# Side-chain replacements in a nanobody directed at a Cytophagales NTF2 family protein

The site on this nuclear transport factor 2 (NTF2) family protein from Cytophagales poses a mixed chemical problem. Its strands and helices present leucines and tyrosines, while its loops carry an asparagine, a proline and two opposite charges, an arginine and the chain-ending aspartate. A binder has to cover nonpolar surface while accommodating polar groups that would otherwise be surrounded by water.

Target sequence: MKLLLLVATTTLLSLLARPARAQNPTPEQLVQQQVDGWNAHDAAAFAAPYADTTALYIYPNQVLKRFKTHDDLQAYYASLFKANPRLHCEVANKMVLKNTVILHEKITGLANRPDSQSLVIYRVEQGKIVSVRFVLD

Starting nanobody sequence: QVQLVESGGGLVQAGGSLRLSCAASGSIEFIYYMGWYRQAPGKERELVAAITRFSRSRYYADSVKGRFTISRDNAKNTVYLQMNSLKPEDTAVYYCAADDLQEFSDYWGQGTQVTVSS

Predicted starting complex, target first:
């Protein structure tokens, strides 16, 4: 009885611990992954939720940067993190509507610049972030 | 390729006023922050004041709050620093600076000397 229950409990816990069928992360989870990567100064973790081609804009549609490859995006943010060892993003508020995530971001630790804040609009398509729009203060 | 040209520095007695100007030219469409830094002999360069592209936010160092005012004329691509109630401690070379949102480097002017005598 006790040994059978321990085996059944262990087997049941193992089944519960097994990953479910592959699920696409939600848009909110994808955006949180890159915030966590930013705060860890980990360019690979930051870049992971981004599409192979991603564009950054100053709201509404002024193109700031178009990345031709995922490696270009990762290298761009690797350079940012290296130049700014105290870089930190605080998420003051978040809104989610389907494939759109909007963060109120407060950025600290930029070298030779005051702290800043913006609203940042993320678009998710096919399980990846495809564009970012900065509403600058 | 952004060029910043400062003007308005000089010699002034304590309690006096100066107005610095910084005109920006070139590829300025990605310049967001413009501001003023200063460096006194033997000291590190410090941020004095900064202003955002649409003049919605201004920053001032604690040492200059209430005495200095930053403003921006986007039609002329020029940033101004009105310096009132000047003190000998304000003596420094003042540099105009602008950021480039596409790159992680700043643009700097050549600097203008401000000297405040007792």
């Amino acid at each position: 009885m006790k040994l059978l229950l321990l085996v059944a409990t262990t087997t049941l816990l193992s089944l519960l611990a097994r990953p479910a069928r592959a699920q696409n992360p939600t848009p909110e989870q994808l955006v949180q992954q890159q915030v966590d990567g930013w705060n860890a100064h980990d360019a690979a973790a930051f870049a992971a939720p981004y599409a192979d081609t991603t564009a950054l804009y100053i709201y509404p549609n002024q193109v700031l940067k178009r990345f031709k490859t995922h490696d270009d995006l990762q290298a761009y943010y690797a350079s940012l993190f290296k130049a700014n060892p105290r870089l930190h993003c605080e998420v003051a508020n978040k809104m989610v509507l389907k494939n759109t995530v909007i963060l109120h971001e407060k950025i600290t630790g930029l070298a030779n610049r005051p702290d800043s804040q913006s609203l940042v609009i993320y678009r998710v398509e096919q399980g990846k972030i495809v564009s970012v729009r900065f509403v600058l203060d | 390729q952004v060029q910043l040209v400062e003007s308005g520095g000089g010699l002034v007695q304590a309690g006096g006023s100066l107005r610095l100007s910084c005109a920006a030219s070139g590829s300025i469409e990605f310049i967001y922050y413009m501001g003023w830094y200063r460096q006194a002999p033997g000291k590190e360069r410090e941020l004095v004041a900064a202003i955002t592209r649409f003049s919605r936010s201004r920053y001032y160092a604690d040492s200059v709050k209430g005495r200095f005012t930053i403003s921006r004329d986007n039609a002329k691509n020029t940033v101004y620093l009105q310096m009132n109630s000047l003190k000998p401690e304000d003596t420094a070379v003042y540099y105009c600076a602008a950021d480039d949102l596409q790159e992680f480097s700043d643009y700097w002017g050549q600097g203008t000397q401000v000297t405040v005598s007792s």

All structures and binding outcomes here are computed predictions, and none has been measured. Numbering runs sequentially along each chain and follows no antibody scheme. Residues belong to the binder unless identified as the target's. Each variant is made from and compared with the current lead, initially the starting nanobody.

1. With isoleucine in place of Phe30 in CDR1 and aspartate in place of Ser57 in CDR2, predicted binding is reduced. In the lead, Phe30 rests against target Gln62, Val63 and Leu64, and Ser57 hydrogen-bonds to target Asp137. The variant cannot be placed reliably on the target, so its contacts are unknown. Repulsion between the aspartates is plausible, as is a cost from losing the ring.

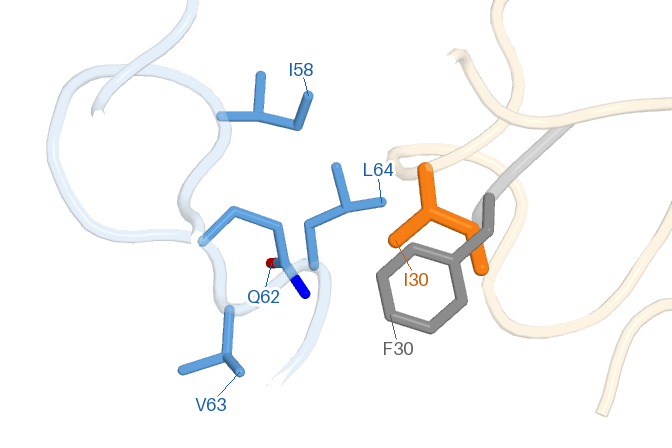
Isoleucine in place of Phe30 beside target Ile58, Gln62, Val63 and Leu64, with the old side chain gray, the new one orange and target residues blue. Dashes in these pictures mark polar contacts in a single prediction; the text counts only contacts that most of the models share.

2. Tyrosine in place of Phe30 leaves predicted binding essentially unchanged. The ring covers the same residues and adds a hydrogen bond to the backbone of target Val63, while packing is lost between Tyr33 and target Ser116 and between Asp99 and target Arg113. The extra bond brings no evident net benefit, and the starting design remains the lead.

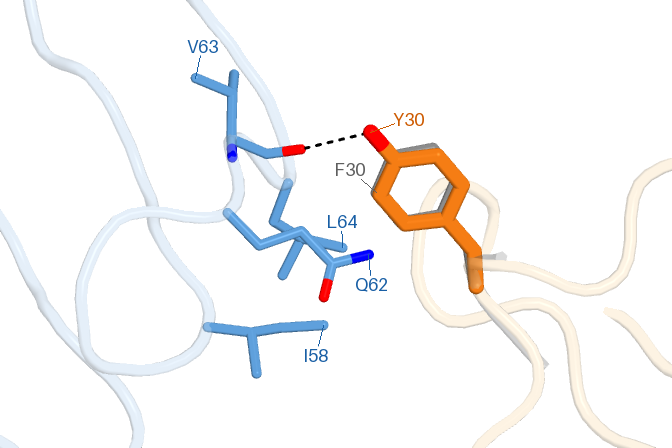
Tyrosine in place of Phe30, with target Ile58, Gln62, Val63 and Leu64.

3. Tyrosine in place of Asp99 in CDR3 is predicted to improve binding greatly. The aspartate lies against target Arg113 and forms a salt bridge with it. Tyrosine keeps the packing without the charge, and Tyr33 now contacts that arginine instead of target Ser116. Aromatic rings associate well with arginine's flat, cationic end, which may explain the gain, particularly as Asp106 still supplies a countercharge. This variant becomes the current lead.

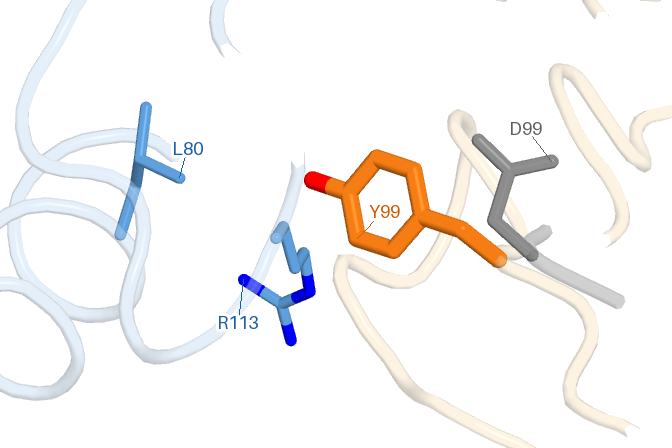
Tyrosine in place of Asp99, with target Leu80 and Arg113.

4. With tyrosine in place of Asp106 in CDR3, predicted affinity is much lower. A salt bridge to target Arg113 gives way to packing against it and a hydrogen bond to the backbone of target Asn112. The arginine apparently needs its remaining acidic partner more than another ring, and Asp106 is retained.

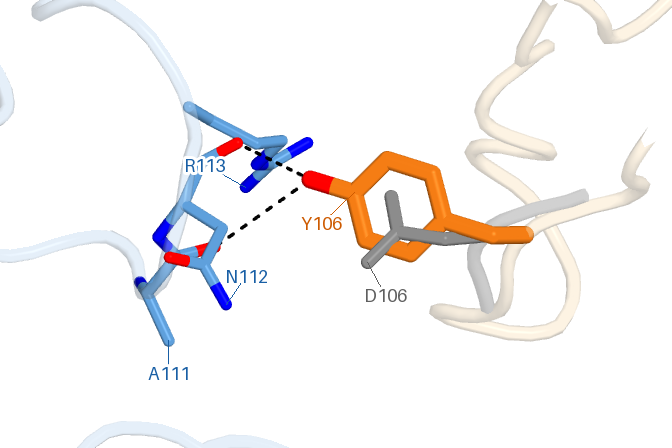
Tyrosine in place of Asp106, with target Ala111, Asn112 and Arg113.

5. Alanine in place of Tyr99 sharply reduces predicted binding. Alanine still touches target Arg113, but Tyr33 loses its packing on that residue and Leu101 its contact with target Leu64. This suggests that tyrosine offers more than removal of the original charge, perhaps by providing a broad surface and supporting its neighbours. Tyr99 stays.

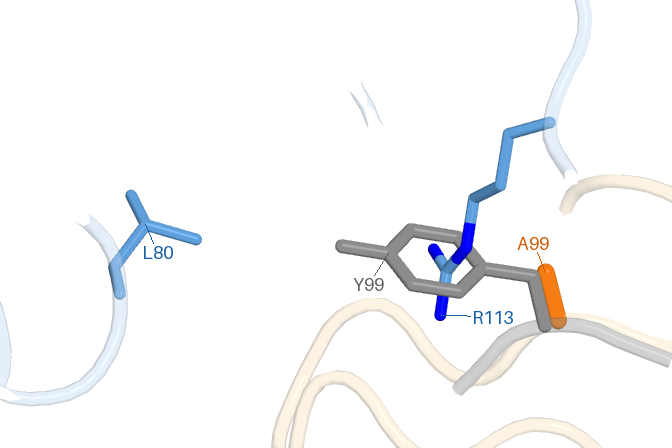
Alanine in place of Tyr99, with target Leu80 and Arg113.

6. With glycine in place of Arg56 in CDR2, predicted affinity is much higher. The arginine lies against target Asp137, whereas glycine makes no lasting contact. Tyr32 now packs against that aspartate, Ser55 hydrogen-bonds to it, and the backbone of framework Arg45 bonds to target Asn112, although Arg53 loses its bond to target Gln62. Glycine may let the loop settle more closely around the end of the target chain. The replacement is carried forward.

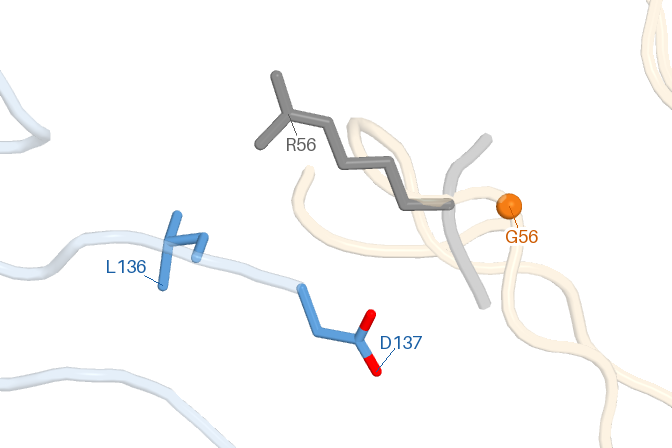
Glycine in place of Arg56, with target Leu136 and Asp137.

7. Glycines in place of Arg53 in CDR2 and Asp106 in CDR3 are predicted to impair binding severely. Position 53 gives up only marginal contact with target Gln62 and Asp137, while position 106 loses the salt bridge to target Arg113 and merely grazes target Asn112. Several other contacts rearrange. Loss of the bridge is a likely cause, given variant 4, but the replacements are not separated here, and neither is kept.

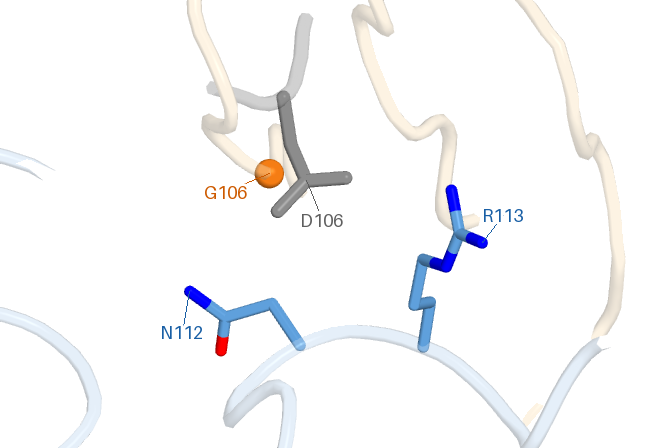
Glycine in place of Asp106, with target Asn112 and Arg113.

8. With valine in place of Glu29 and serine in place of Tyr32, both in CDR1, predicted binding is improved. Position 29 exchanges a backbone hydrogen bond to target Gln62 for packing against it. Tyr32 covers target Ser116, Leu136 and Asp137, whereas serine only brushes the latter two. Tyr33 also switches from packing against target Arg113 to hydrogen bonding with it. The gain cannot be assigned to either replacement, and both enter the lead.

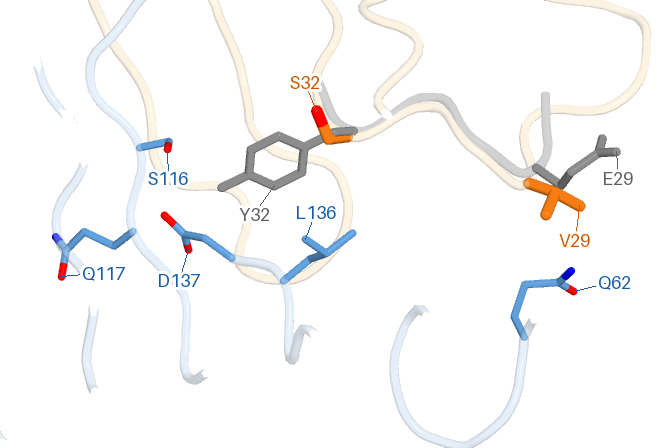
Serine in place of Tyr32 and valine in place of Glu29, with target Gln62, Ser116, Gln117, Leu136 and Asp137.

9. Valine in place of Ala50 and arginine in place of Ser55, both in CDR2, lower predicted affinity. Valine makes fuller contact with target Pro114, while arginine lies against target Asp137 without serine's hydrogen bond. Phe54 and Tyr59 gain contacts, but Tyr33, Arg45 and Leu47 lose interactions with target Asn112 or Arg113. The added bulk may disturb the fit against that loop, and the lead stands.

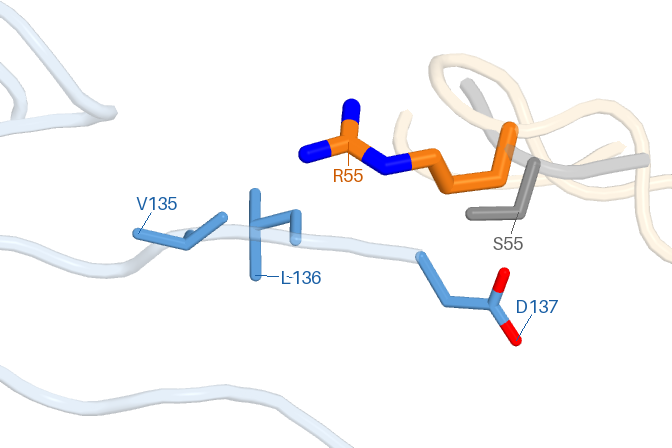
Arginine in place of Ser55, with target Val135, Leu136 and Asp137.

10. With tyrosine in place of Leu101 and proline in place of Asp106, both in CDR3, predicted binding is greatly reduced. Tyrosine keeps leucine's contacts with target Leu64 and Leu136 and also reaches target Phe134. Proline makes no steady contact, so the salt bridge to target Arg113 is again missing. That loss probably contributes, leaving the effect of Tyr101 alone unknown. Both replacements are dropped.

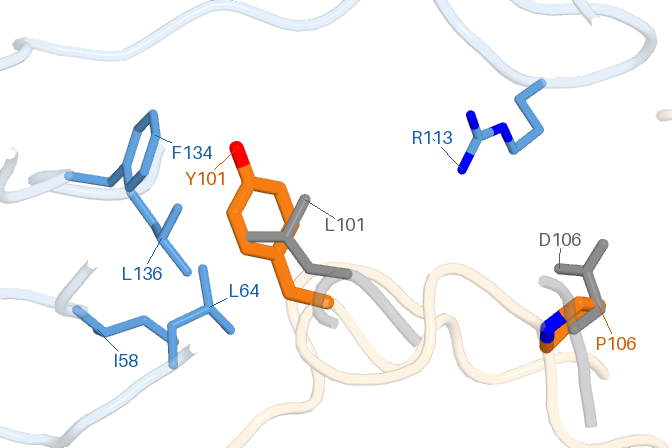
Tyrosine in place of Leu101 and proline in place of Asp106, with target Ile58, Leu64, Arg113, Phe134 and Leu136.

11. Tyrosine in place of Phe54 in CDR2 and isoleucine in place of Gln102 in CDR3 give much lower predicted affinity. Tyr54 preserves the packing on target Leu136 and the backbone bond to target Asp137, and adds packing on the latter. Ile102 retains contact with target Leu64 and Tyr76 but cannot make glutamine's hydrogen bond to the Leu64 backbone. That bond may matter, although a cost from Tyr54 cannot be excluded. The lead is unchanged.

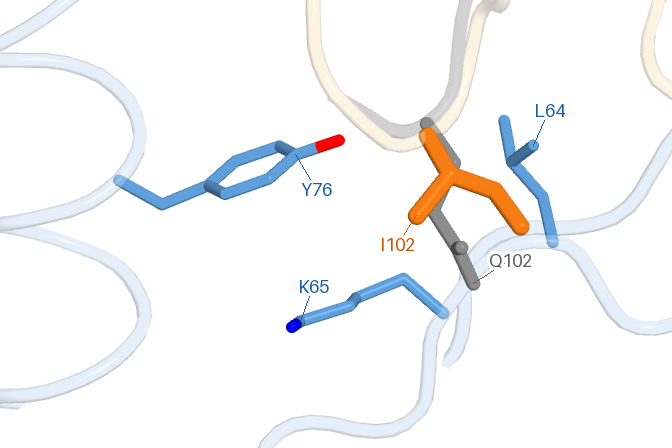
Isoleucine in place of Gln102, with target Leu64, Lys65 and Tyr76.

12. With threonine in place of Val29, predicted affinity is about the same. These similarly shaped side chains both rest against target Gln62, suggesting that the contact tolerates a hydroxyl as readily as a methyl group. Valine remains in the lead.

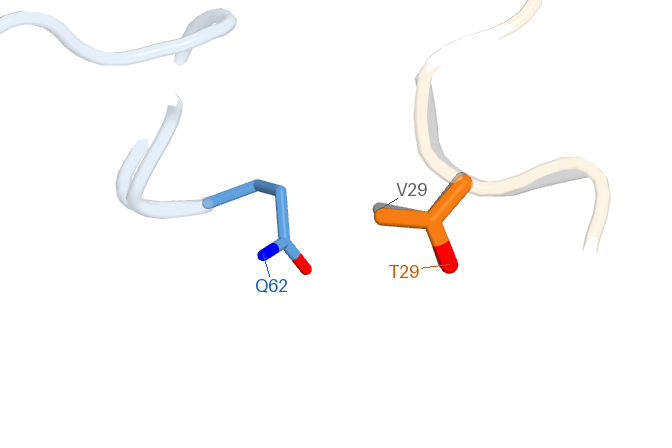
Threonine in place of Val29, with target Gln62.

13. Histidine in place of Phe104 in CDR3 is predicted to impair binding. Both rings contact the target's helical residues Tyr76 and Leu80, and histidine adds a hydrogen bond to that tyrosine. This patch seems to prefer the larger, nonpolar ring, perhaps because the new bond does not repay the cost of stripping water from histidine. Phe104 is kept.

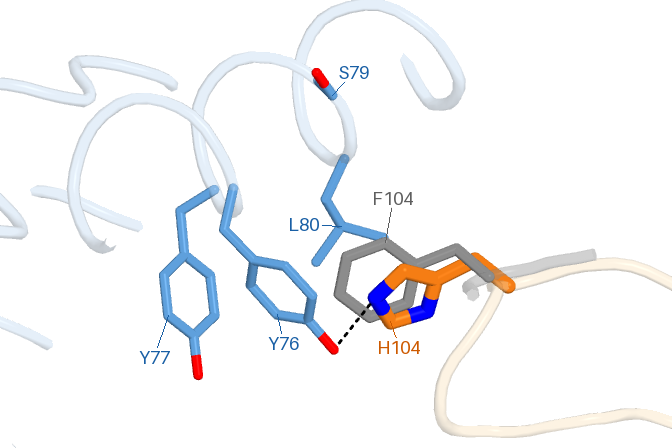
Histidine in place of Phe104, with target Tyr76, Tyr77, Ser79 and Leu80.

14. With threonine in place of Tyr33 in CDR1 and lysine in place of Tyr59 in CDR2, predicted binding is strongly reduced. Both tyrosines lie against target Pro114, which the new side chains scarcely reach, and the Tyr33 hydrogen bond to target Arg113 disappears. The nanobody shifts, and framework Arg45 and Leu47 lose contacts with the same loop. Aromatic cover of the proline may help hold the binder in position. Neither replacement is adopted.

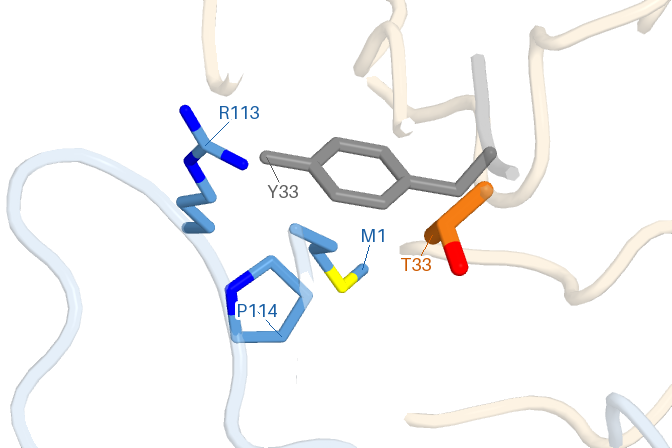
Threonine in place of Tyr33, with target residues including Arg113 and Pro114.

15. Glycine in place of Tyr33 lowers predicted affinity. The hydrogen bond to target Arg113 and the packing on target Pro114 vanish, and Arg45 and Leu47 again lose contacts. Ala50 and Tyr99 now meet the proline and the Asp100 backbone bonds to the target arginine, but these appear to compensate incompletely. This single replacement supports a role for Tyr33 itself, which is retained.

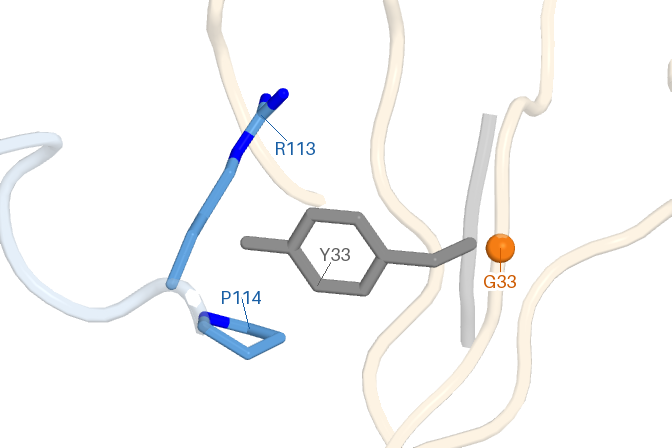
Glycine in place of Tyr33, with target Arg113 and Pro114.

The best design overall is variant 8, which carries Val29, Ser32, Gly56 and Tyr99. Its predicted affinity is much higher than that of the starting nanobody, and its interface is modelled with confidence.

Final sequence: QVQLVESGGGLVQAGGSLRLSCAASGSIVFISYMGWYRQAPGKERELVAAITRFSGSRYYADSVKGRFTISRDNAKNTVYLQMNSLKPEDTAVYYCAAYDLQEFSDYWGQGTQVTVSS

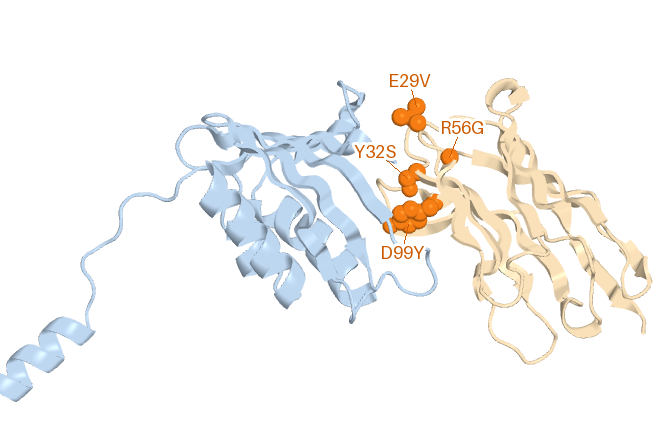
The final complex, with the target pale blue, the binder pale orange and the side chains that differ from the start as orange spheres.

The predictions favor a binder that surrounds the target's Asn112 to Pro114 loop with aromatic rings and an acidic partner. Tyr99, Tyr33 and Asp106 engage target Arg113, Tyr33 and Tyr59 cover target Pro114, and framework Tyr37, Arg45 and Leu47 hydrogen-bond to target Asn112. Around target Asp137, the favored arrangement has small hydroxyl side chains at 52, 55 and 57, a backbone bond from Phe54, and glycine at 56. The target's nonpolar surface is met by Phe30, Phe54, Leu101 and Phe104, with Gln102 bonding to the strand backbone. Position 30 also accepts tyrosine, and position 29 takes valine or threonine.

The predictions disfavor removing the acid at 106, stripping the rings from 33 or 99, and placing histidine at 104. Less certainly, because the evidence comes from paired replacements, they also disfavor added bulk at 50 and 55, an acid at 57 and a nonpolar residue at 102. An extra hydrogen bond or a nearby opposite charge does not by itself ensure higher predicted affinity at this site.